Q: What are the sequences?

A: The target, an archaeal protein containing a type IV Mrr restriction endonuclease domain: MPMKKNFDIIYPEKEFGEGCDIVAVNRKIVYLVEFKKCNLSISDANKAARQIKLTEEKLIVNNKIPDNNTLVRIVLHDDHGGCYVYSQAQIELERRKIKRQPLSSASKLLRRLYDLYKKSCKN

The starting minibinder, 67 residues long: MTREEVIDKLFEAIEHADTEGFNYYYRLGRKLGLITFESLKRAVEEDDPHAWLVKEIGLNLDAYENQ

Computed backbone of the complex, before any changes:
């Protein structure tokens, strides 16, 4: 029987004063997730990449990432009607190994992280 | 245990980068006759987030074909 796996949740803005919106980490994998409402421009992609890179650096300095973890970088965006993803934004995210994930097709884990982030904002 | 529950556990294992959990539930699903390699491969490949994540965590699905 495999062991039950849970993620530790980090909110970089609360913990470090800056960074991407939410981090989920276990011994094997680290999710760094930036949420975007609606349109995803080149400027949004560049900002998300900067926030994710900053967060990676903060996690390392604070010993929050074990060696040999897989880092998974995601921009999770609301894709309801009328929202656009510019092709150059997608290209830029891919170049930096950041997955562009529409909310409508997000995994159960990503939907849970989105819900946790929204709850953290309603305080 | 149902086929849906096996697939859910396999997807959860992928999301956690839990190769040992994936092996366990794959073997269990095969033993109980709930999945085949082909049905699992199709389920993963038709679900873009998991198809992508399988590659990121280095899980080789084709290694399960002969088990």
């Amino acid at each position: 029987m495999p062991m039950k796996k849970n993620f530790d949740i980090i909110y970089p803005e609360k913990e470090f004063g800056e960074g991407c919106d939410i981090v989920a980490v276990n011994r094997k994998i680290v999710y760094l997730v930036e949420f975007k409402k609606c349109n995803l421009s080149i400027s949004d992609a560049n900002k998300a990449a900067r926030q994710i890179k900053l967060t990676e650096e903060k996690l390392i300095v604070n010993n929050k990432i074990p060696d040999n973890n897989t880092l998974v970088r995601i921009v999770l965006h609301d894709d309801h009607g009328g929202c656009y993803v510019y092709s150059q934004a997608q290209i830029e995210l891919e170049r930096r190994k950041i997955k562009r994930q529409p909310l409508s097709s997000a995994s159960k884990l990503l939907r849970r992280l989105y819900d946790l982030y929204k709850k953290s904002c309603k305080n | 245990m149902t086929r849906e529950e096996v697939i859910d556990k396999l997807f959860e294992a992928i999301e956690h980068a839990d190769t040992e959990g994936f092996n366990y539930y794959y073997r269990l699903g095969r033993k109980l006759g709930l999945i085949t390699f082909e049905s699992l491969k199709r389920a993963v490949e038709e679900d873009d987030p998991h198809a992508w994540l399988v590659k990121e965590i280095g899980l080789n699905l084709d290694a399960y074909e002969n088990q």

Q: Where do they meet?

A: The target offers strands bearing I29, Y31, V72 and K99, its N-terminal loop, and a helix containing K108 and L109. The binder faces these mainly with helices 1 and 4. Every structure and outcome here is a model's prediction, with no binding measurements behind it.

Q: In the first trial, does E15->D + D18->E + Y24->R + D48->R damage binding?

A: It does; predicted binding suffers badly, with no reliable pose. Binder E15 originally touches target Y31 and L109, and Y24 covers target M1 and P2. Reversing D48's charge probably turns its salt bridge with target K99 into repulsion, though any of the changes could contribute.

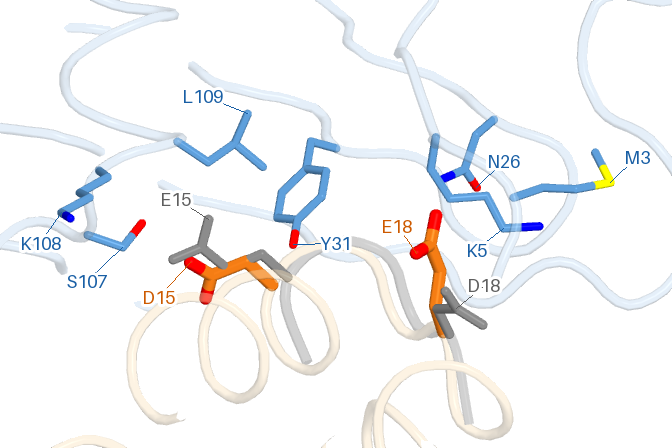
E15->D + D18->E overlaid on the earlier pose near target K5, Y31 and L109, with old side chains gray, new ones orange and target residues blue. Only one of the repeated predictions is pictured each time, with dashes for its possible hydrogen bonds; the text follows the consensus of the predictions, so the two can differ.

Q: How would A17->Y + W52->Y change engagement?

A: Predicted engagement weakens sharply, and docking becomes uncertain. Binder A17 sits against target K28 and I29, and W52 against target V72 and K99. A smaller, more polar ring at 52 may cover that patch poorly.

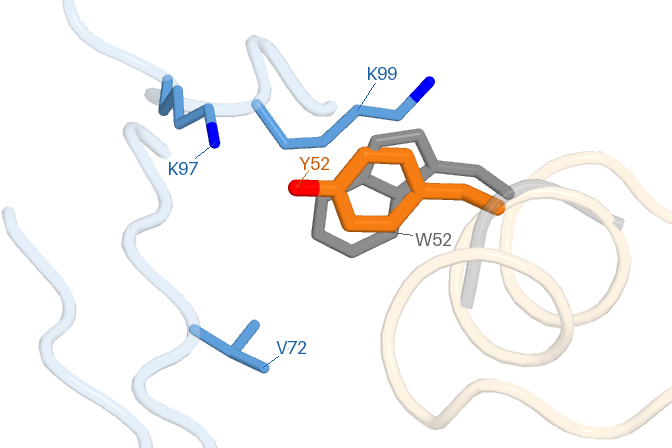
W52->Y overlaid on the earlier pose beside target V72 and K99.

Q: Any benefit from P49->Q + L53->K?

A: None; the pair is a large predicted liability, leaving no dependable pose. In helix 4, P49 grazes target Q101 and S107, while L53 grazes target I29, Y31 and V72, mostly nonpolar company that may not suit lysine.

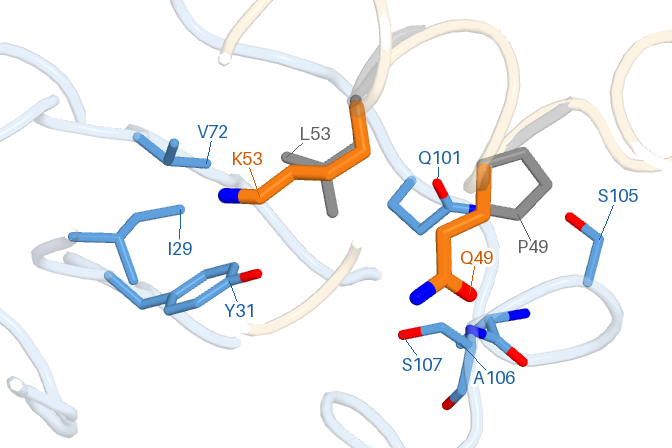
P49->Q + L53->K overlaid on the earlier pose near target Y31, V72 and Q101.

Q: Does D8->L + E56->T harm binding?

A: It does; modelled binding drops. Leucine still touches target K108 but cannot form D8's salt bridge, a plausible cost. Position 56 only brushes the target around T70, before and after.

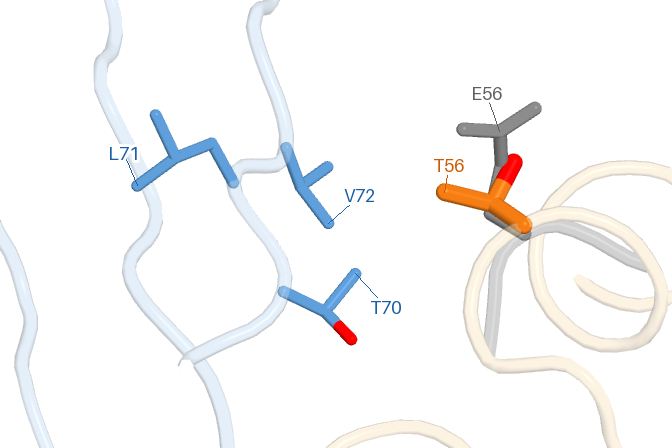
E56->T beside target T70, L71 and V72.

Q: What would E15->Y + A17->L do to engagement?

A: It weakens in the prediction, and the binder shifts pose. Position 15 moves from target L109 to I29 and T70, while 17 leaves target K28 and I29 for Y31, L109 and L110. The bulkier pair may not fit the original arrangement.

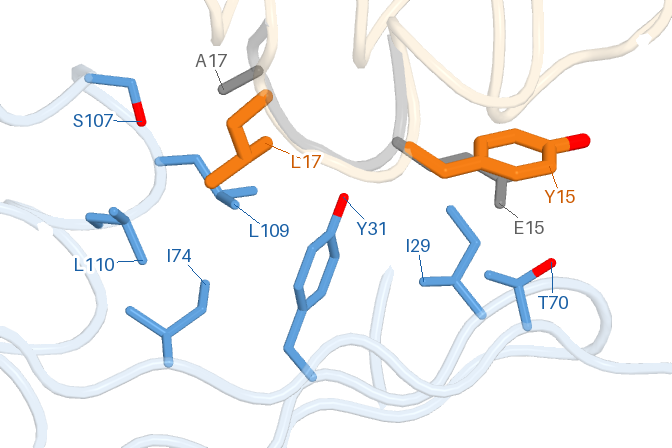
E15->Y + A17->L near target I29, Y31 and L109, with the old binder overlaid on the new pose.

Q: Is anything gained from E15->Y + H50->T?

A: No, a heavy loss is predicted, with no trustworthy placement. Binder H50 only skims target S107, so suspicion falls on replacing E15, which lies against target L109.

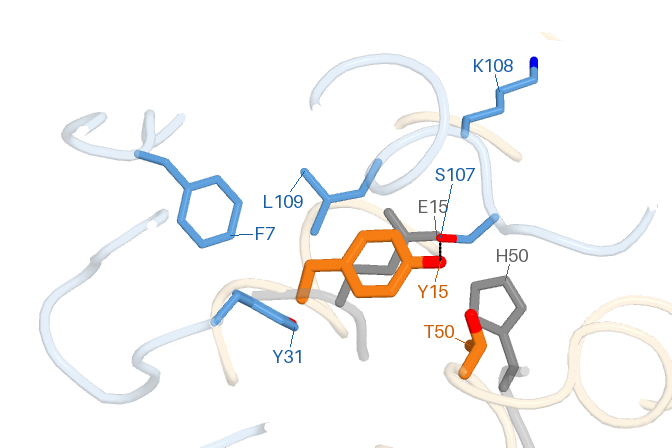
E15->Y + H50->T near target Y31, S107 and L109.

Q: Does K31->R + P49->F damage binding?

A: It doesn't; predicted binding improves, and this becomes the working design. Where proline hardly reached the target, F49 nestles against its I74, Q101, S107 and L110. An aromatic ring covering that partly hydrophobic patch is the likely reason, since binder position 31 makes no lasting contact.

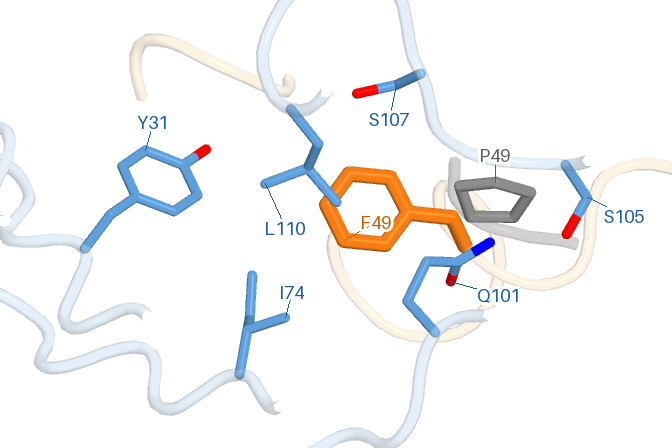
P49->F among target I74, Q101, S107 and L110.

Q: How would E15->S + L53->K alter engagement?

A: Computed engagement falls steeply, and no clear pose emerges. Serine may be too short to reach target L109, and lysine again brings charge near target I29 and V72.

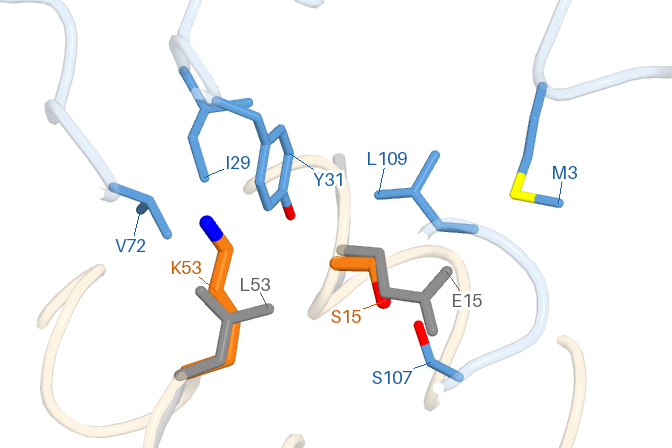
E15->S + L53->K overlaid on the earlier pose near target I29, V72 and L109.

Q: Any benefit from E15->K + H16->D + R42->A + F49->E?

A: None; the prediction is far worse, without a settled pose. Binder H16 had touched target F7, while R42 lay outside the interface. Glutamate at 49 beside target I74 and L110, and lysine at 15 near target K108, both look unsuitable.

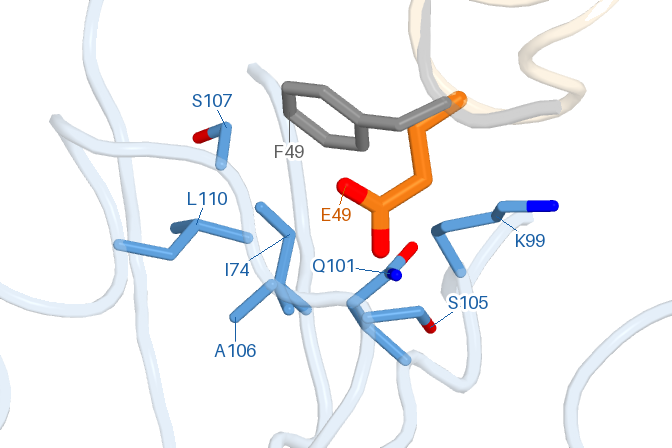
F49->E overlaid on the earlier pose near target I74, Q101 and L110.

Q: Does E15->W + A17->D hurt binding?

A: It does, severely, in the model. Tryptophan keeps the backbone hydrogen bond to target Y31 and spreads over Y31, L109 and L110, while aspartate touches target I29 but loses K28. Extra contact evidently need not help; placing charge against isoleucine may be costly.

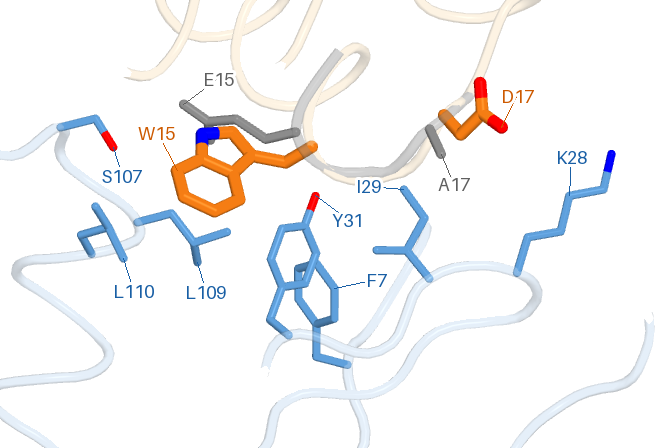
E15->W + A17->D near target I29, Y31 and L109.

Q: How would G21->T + E56->Q affect engagement?

A: Predicted engagement strengthens, and both join the working design. The contacts don't explain it: binder 21 stays off the interface and 56 still grazes target T70. Replacing flexible glycine might steady helix 2.

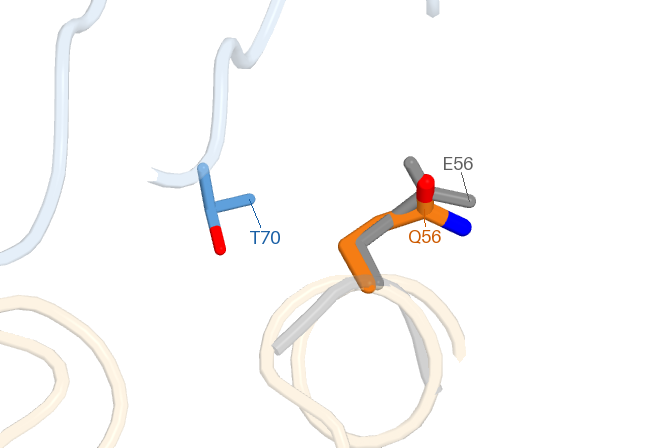
E56->Q beside target T70.

Q: Any gain from E15->Q + H16->F + F49->Y + Q56->M?

A: None; a large loss is predicted. Most contacts survive, but binder 16 loses target N6, 49 loses target K99, and D8's salt bridge to target K108 disappears. Removing E15's charge may matter, though it isn't tested alone.

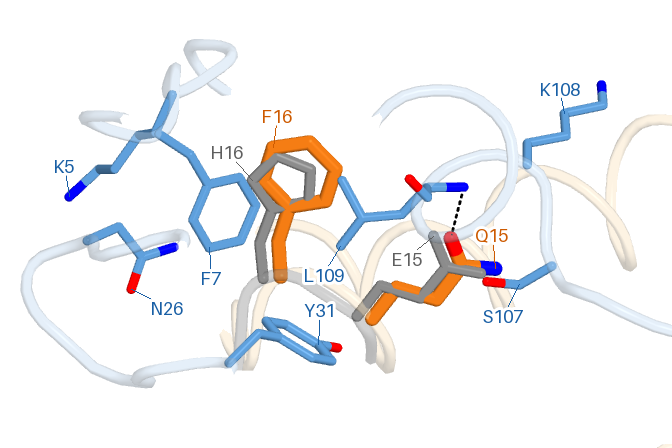
E15->Q + H16->F near target F7, N26, Y31 and L109.

Q: Does L53->M + Q56->H impair binding?

A: It does; expected binding declines. Methionine touches target V72 as leucine did, and histidine reaches V72 and hydrogen-bonds to target L71's backbone. However, binder H16 loses its backbone bond to target N26, perhaps outweighing those additions.

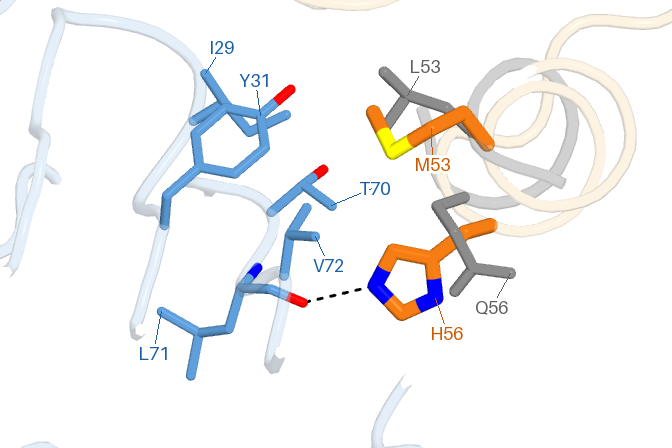
L53->M + Q56->H near target L71 and V72.

Q: How would E15->L + H16->F + A17->R + F49->S change engagement?

A: It weakens greatly in the model, which cannot place the binder confidently. Serine lacks the ring that covers target I74 and L110, and arginine at 17 could repel target K28.

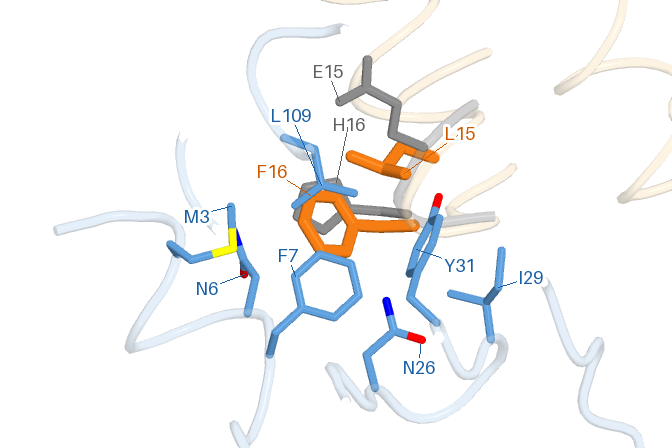
E15->L + H16->F overlaid on the earlier pose near target F7, Y31 and L109.

Q: Any benefit from A17->E + W52->Y?

A: No, it's a predicted liability. Glutamate trades target I29 for a hydrogen bond to T70. Tyrosine keeps target K99 and bonds to K97's backbone, but leaves V72. Although binder L53 gains target Y31, the new contacts apparently repay the lost hydrophobic cover poorly.

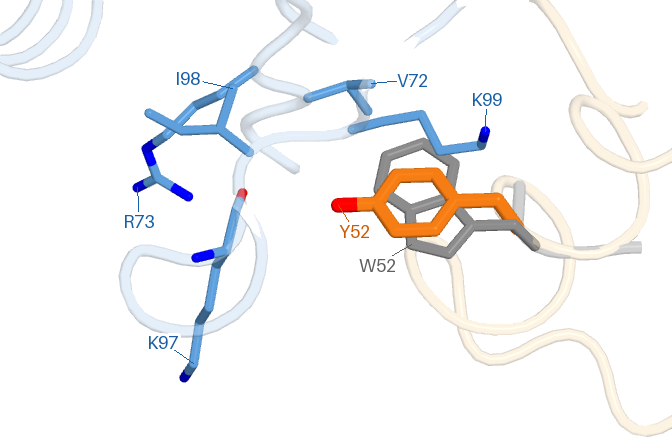
W52->Y near target V72, K97 and K99.

Q: Does E4->S + K9->E + H16->G + N60->D damage binding?

A: It doesn't; modelled binding improves, and all four enter the working design. Binder E9 forms a new salt bridge with target K4, a plausible contributor. Glycine gives up histidine's contact with target N6 and F7 but keeps the backbone bond to N26. Binder 4 and 60 have no persistent contacts.

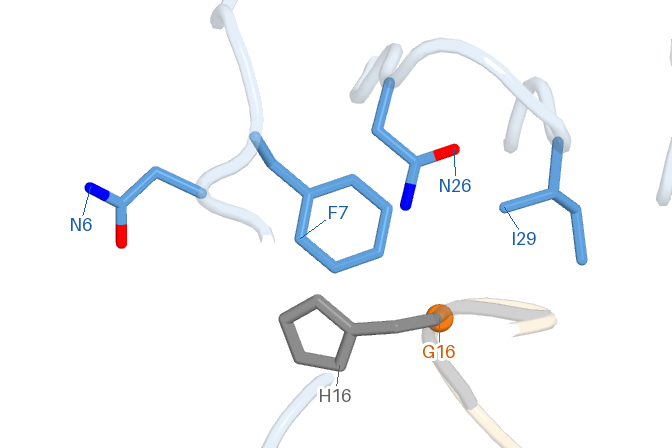
H16->G near target N6, F7 and N26.

Q: How would Y24->L + L53->D change engagement?

A: Predicted engagement is much weaker. Leucine loses tyrosine's hold on target M1 and P2. Aspartate hydrogen-bonds to target Y31, but brings charge into greasy surroundings, and binder E15 loses a bond to target L109's backbone.

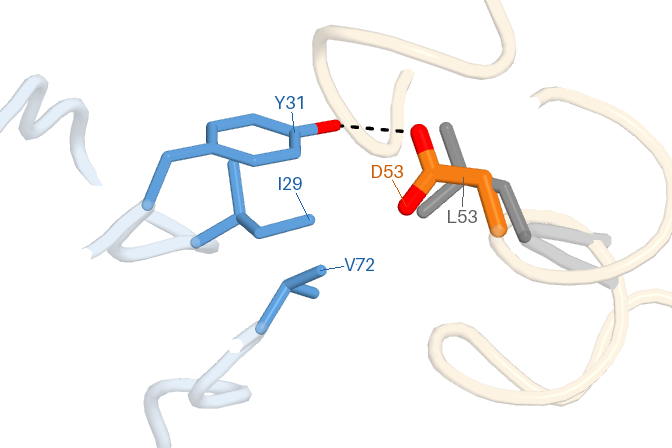
L53->D near target I29, Y31 and V72.

Q: Any benefit from A17->Y + H50->F?

A: No benefit or harm is predicted, so the working design stays. Tyrosine keeps target K28 and I29 and adds T70, while phenylalanine rests on target S107. Gains elsewhere, including binder D18's salt bridge to target K5, may be offset by E15 losing its bond to target L109's backbone. Position 17 can apparently accommodate a ring here.

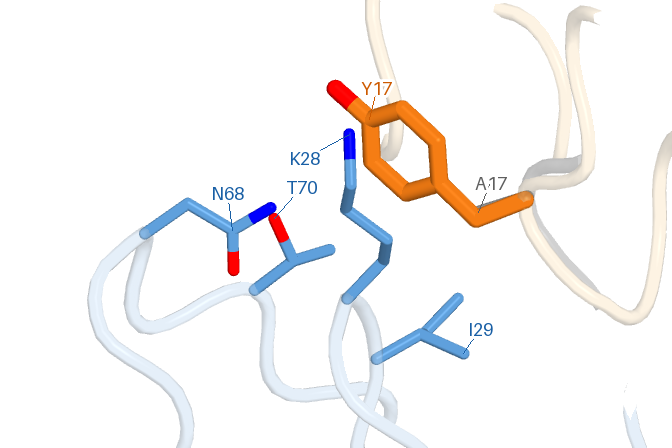
A17->Y near target K28, I29 and T70.

Q: Which design is best overall?

A: The one carrying E4->S + K9->E + H16->G + G21->T + K31->R + P49->F + E56->Q + N60->D, predicted to be far better than the start, with a confidently modelled interface: MTRSEVIDELFEAIEGADTETFNYYYRLGRRLGLITFESLKRAVEEDDFHAWLVKQIGLDLDAYENQ

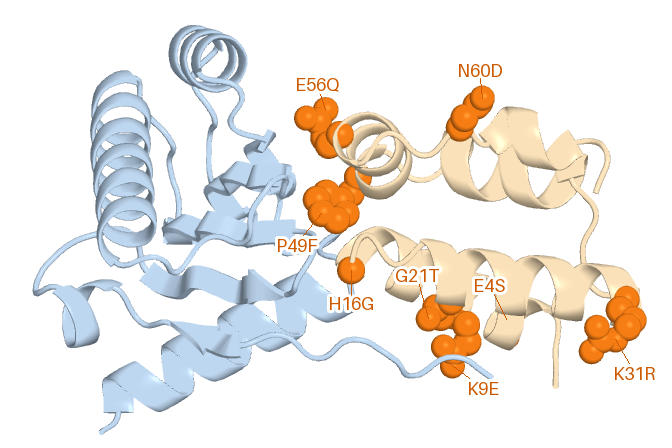
The final complex, target pale blue and binder pale orange, with side chains that differ from the start as orange spheres.

Q: What does this target want from a binder?

A: The predictions favor aromatic cover bordered by acidic residues, though changes always come in groups, so individual roles are inferred. Binder F49 covers target I74 and L110, W52 covers V72 and K99, and Y24 covers M1 and P2. Acids meet the target's lysines: D8 pairs with K108, E9 and E12 with K4, and D48 with K99.

They also favor glutamate at binder 15, whose side chain hydrogen-bonds to target S107 and L109's backbone; every variant replacing it fares worse. The binder's backbone at 15 and 16 bonds to target Y31 and N26, and glycine suffices at 16. Alanine suits 17, against target K28 and I29, and leucine suits 53.

The predictions argue against charge at binder 17, 49 or 53, tyrosine at 52, losing the acids at 8 and 48, and adding contacts at the expense of established ones.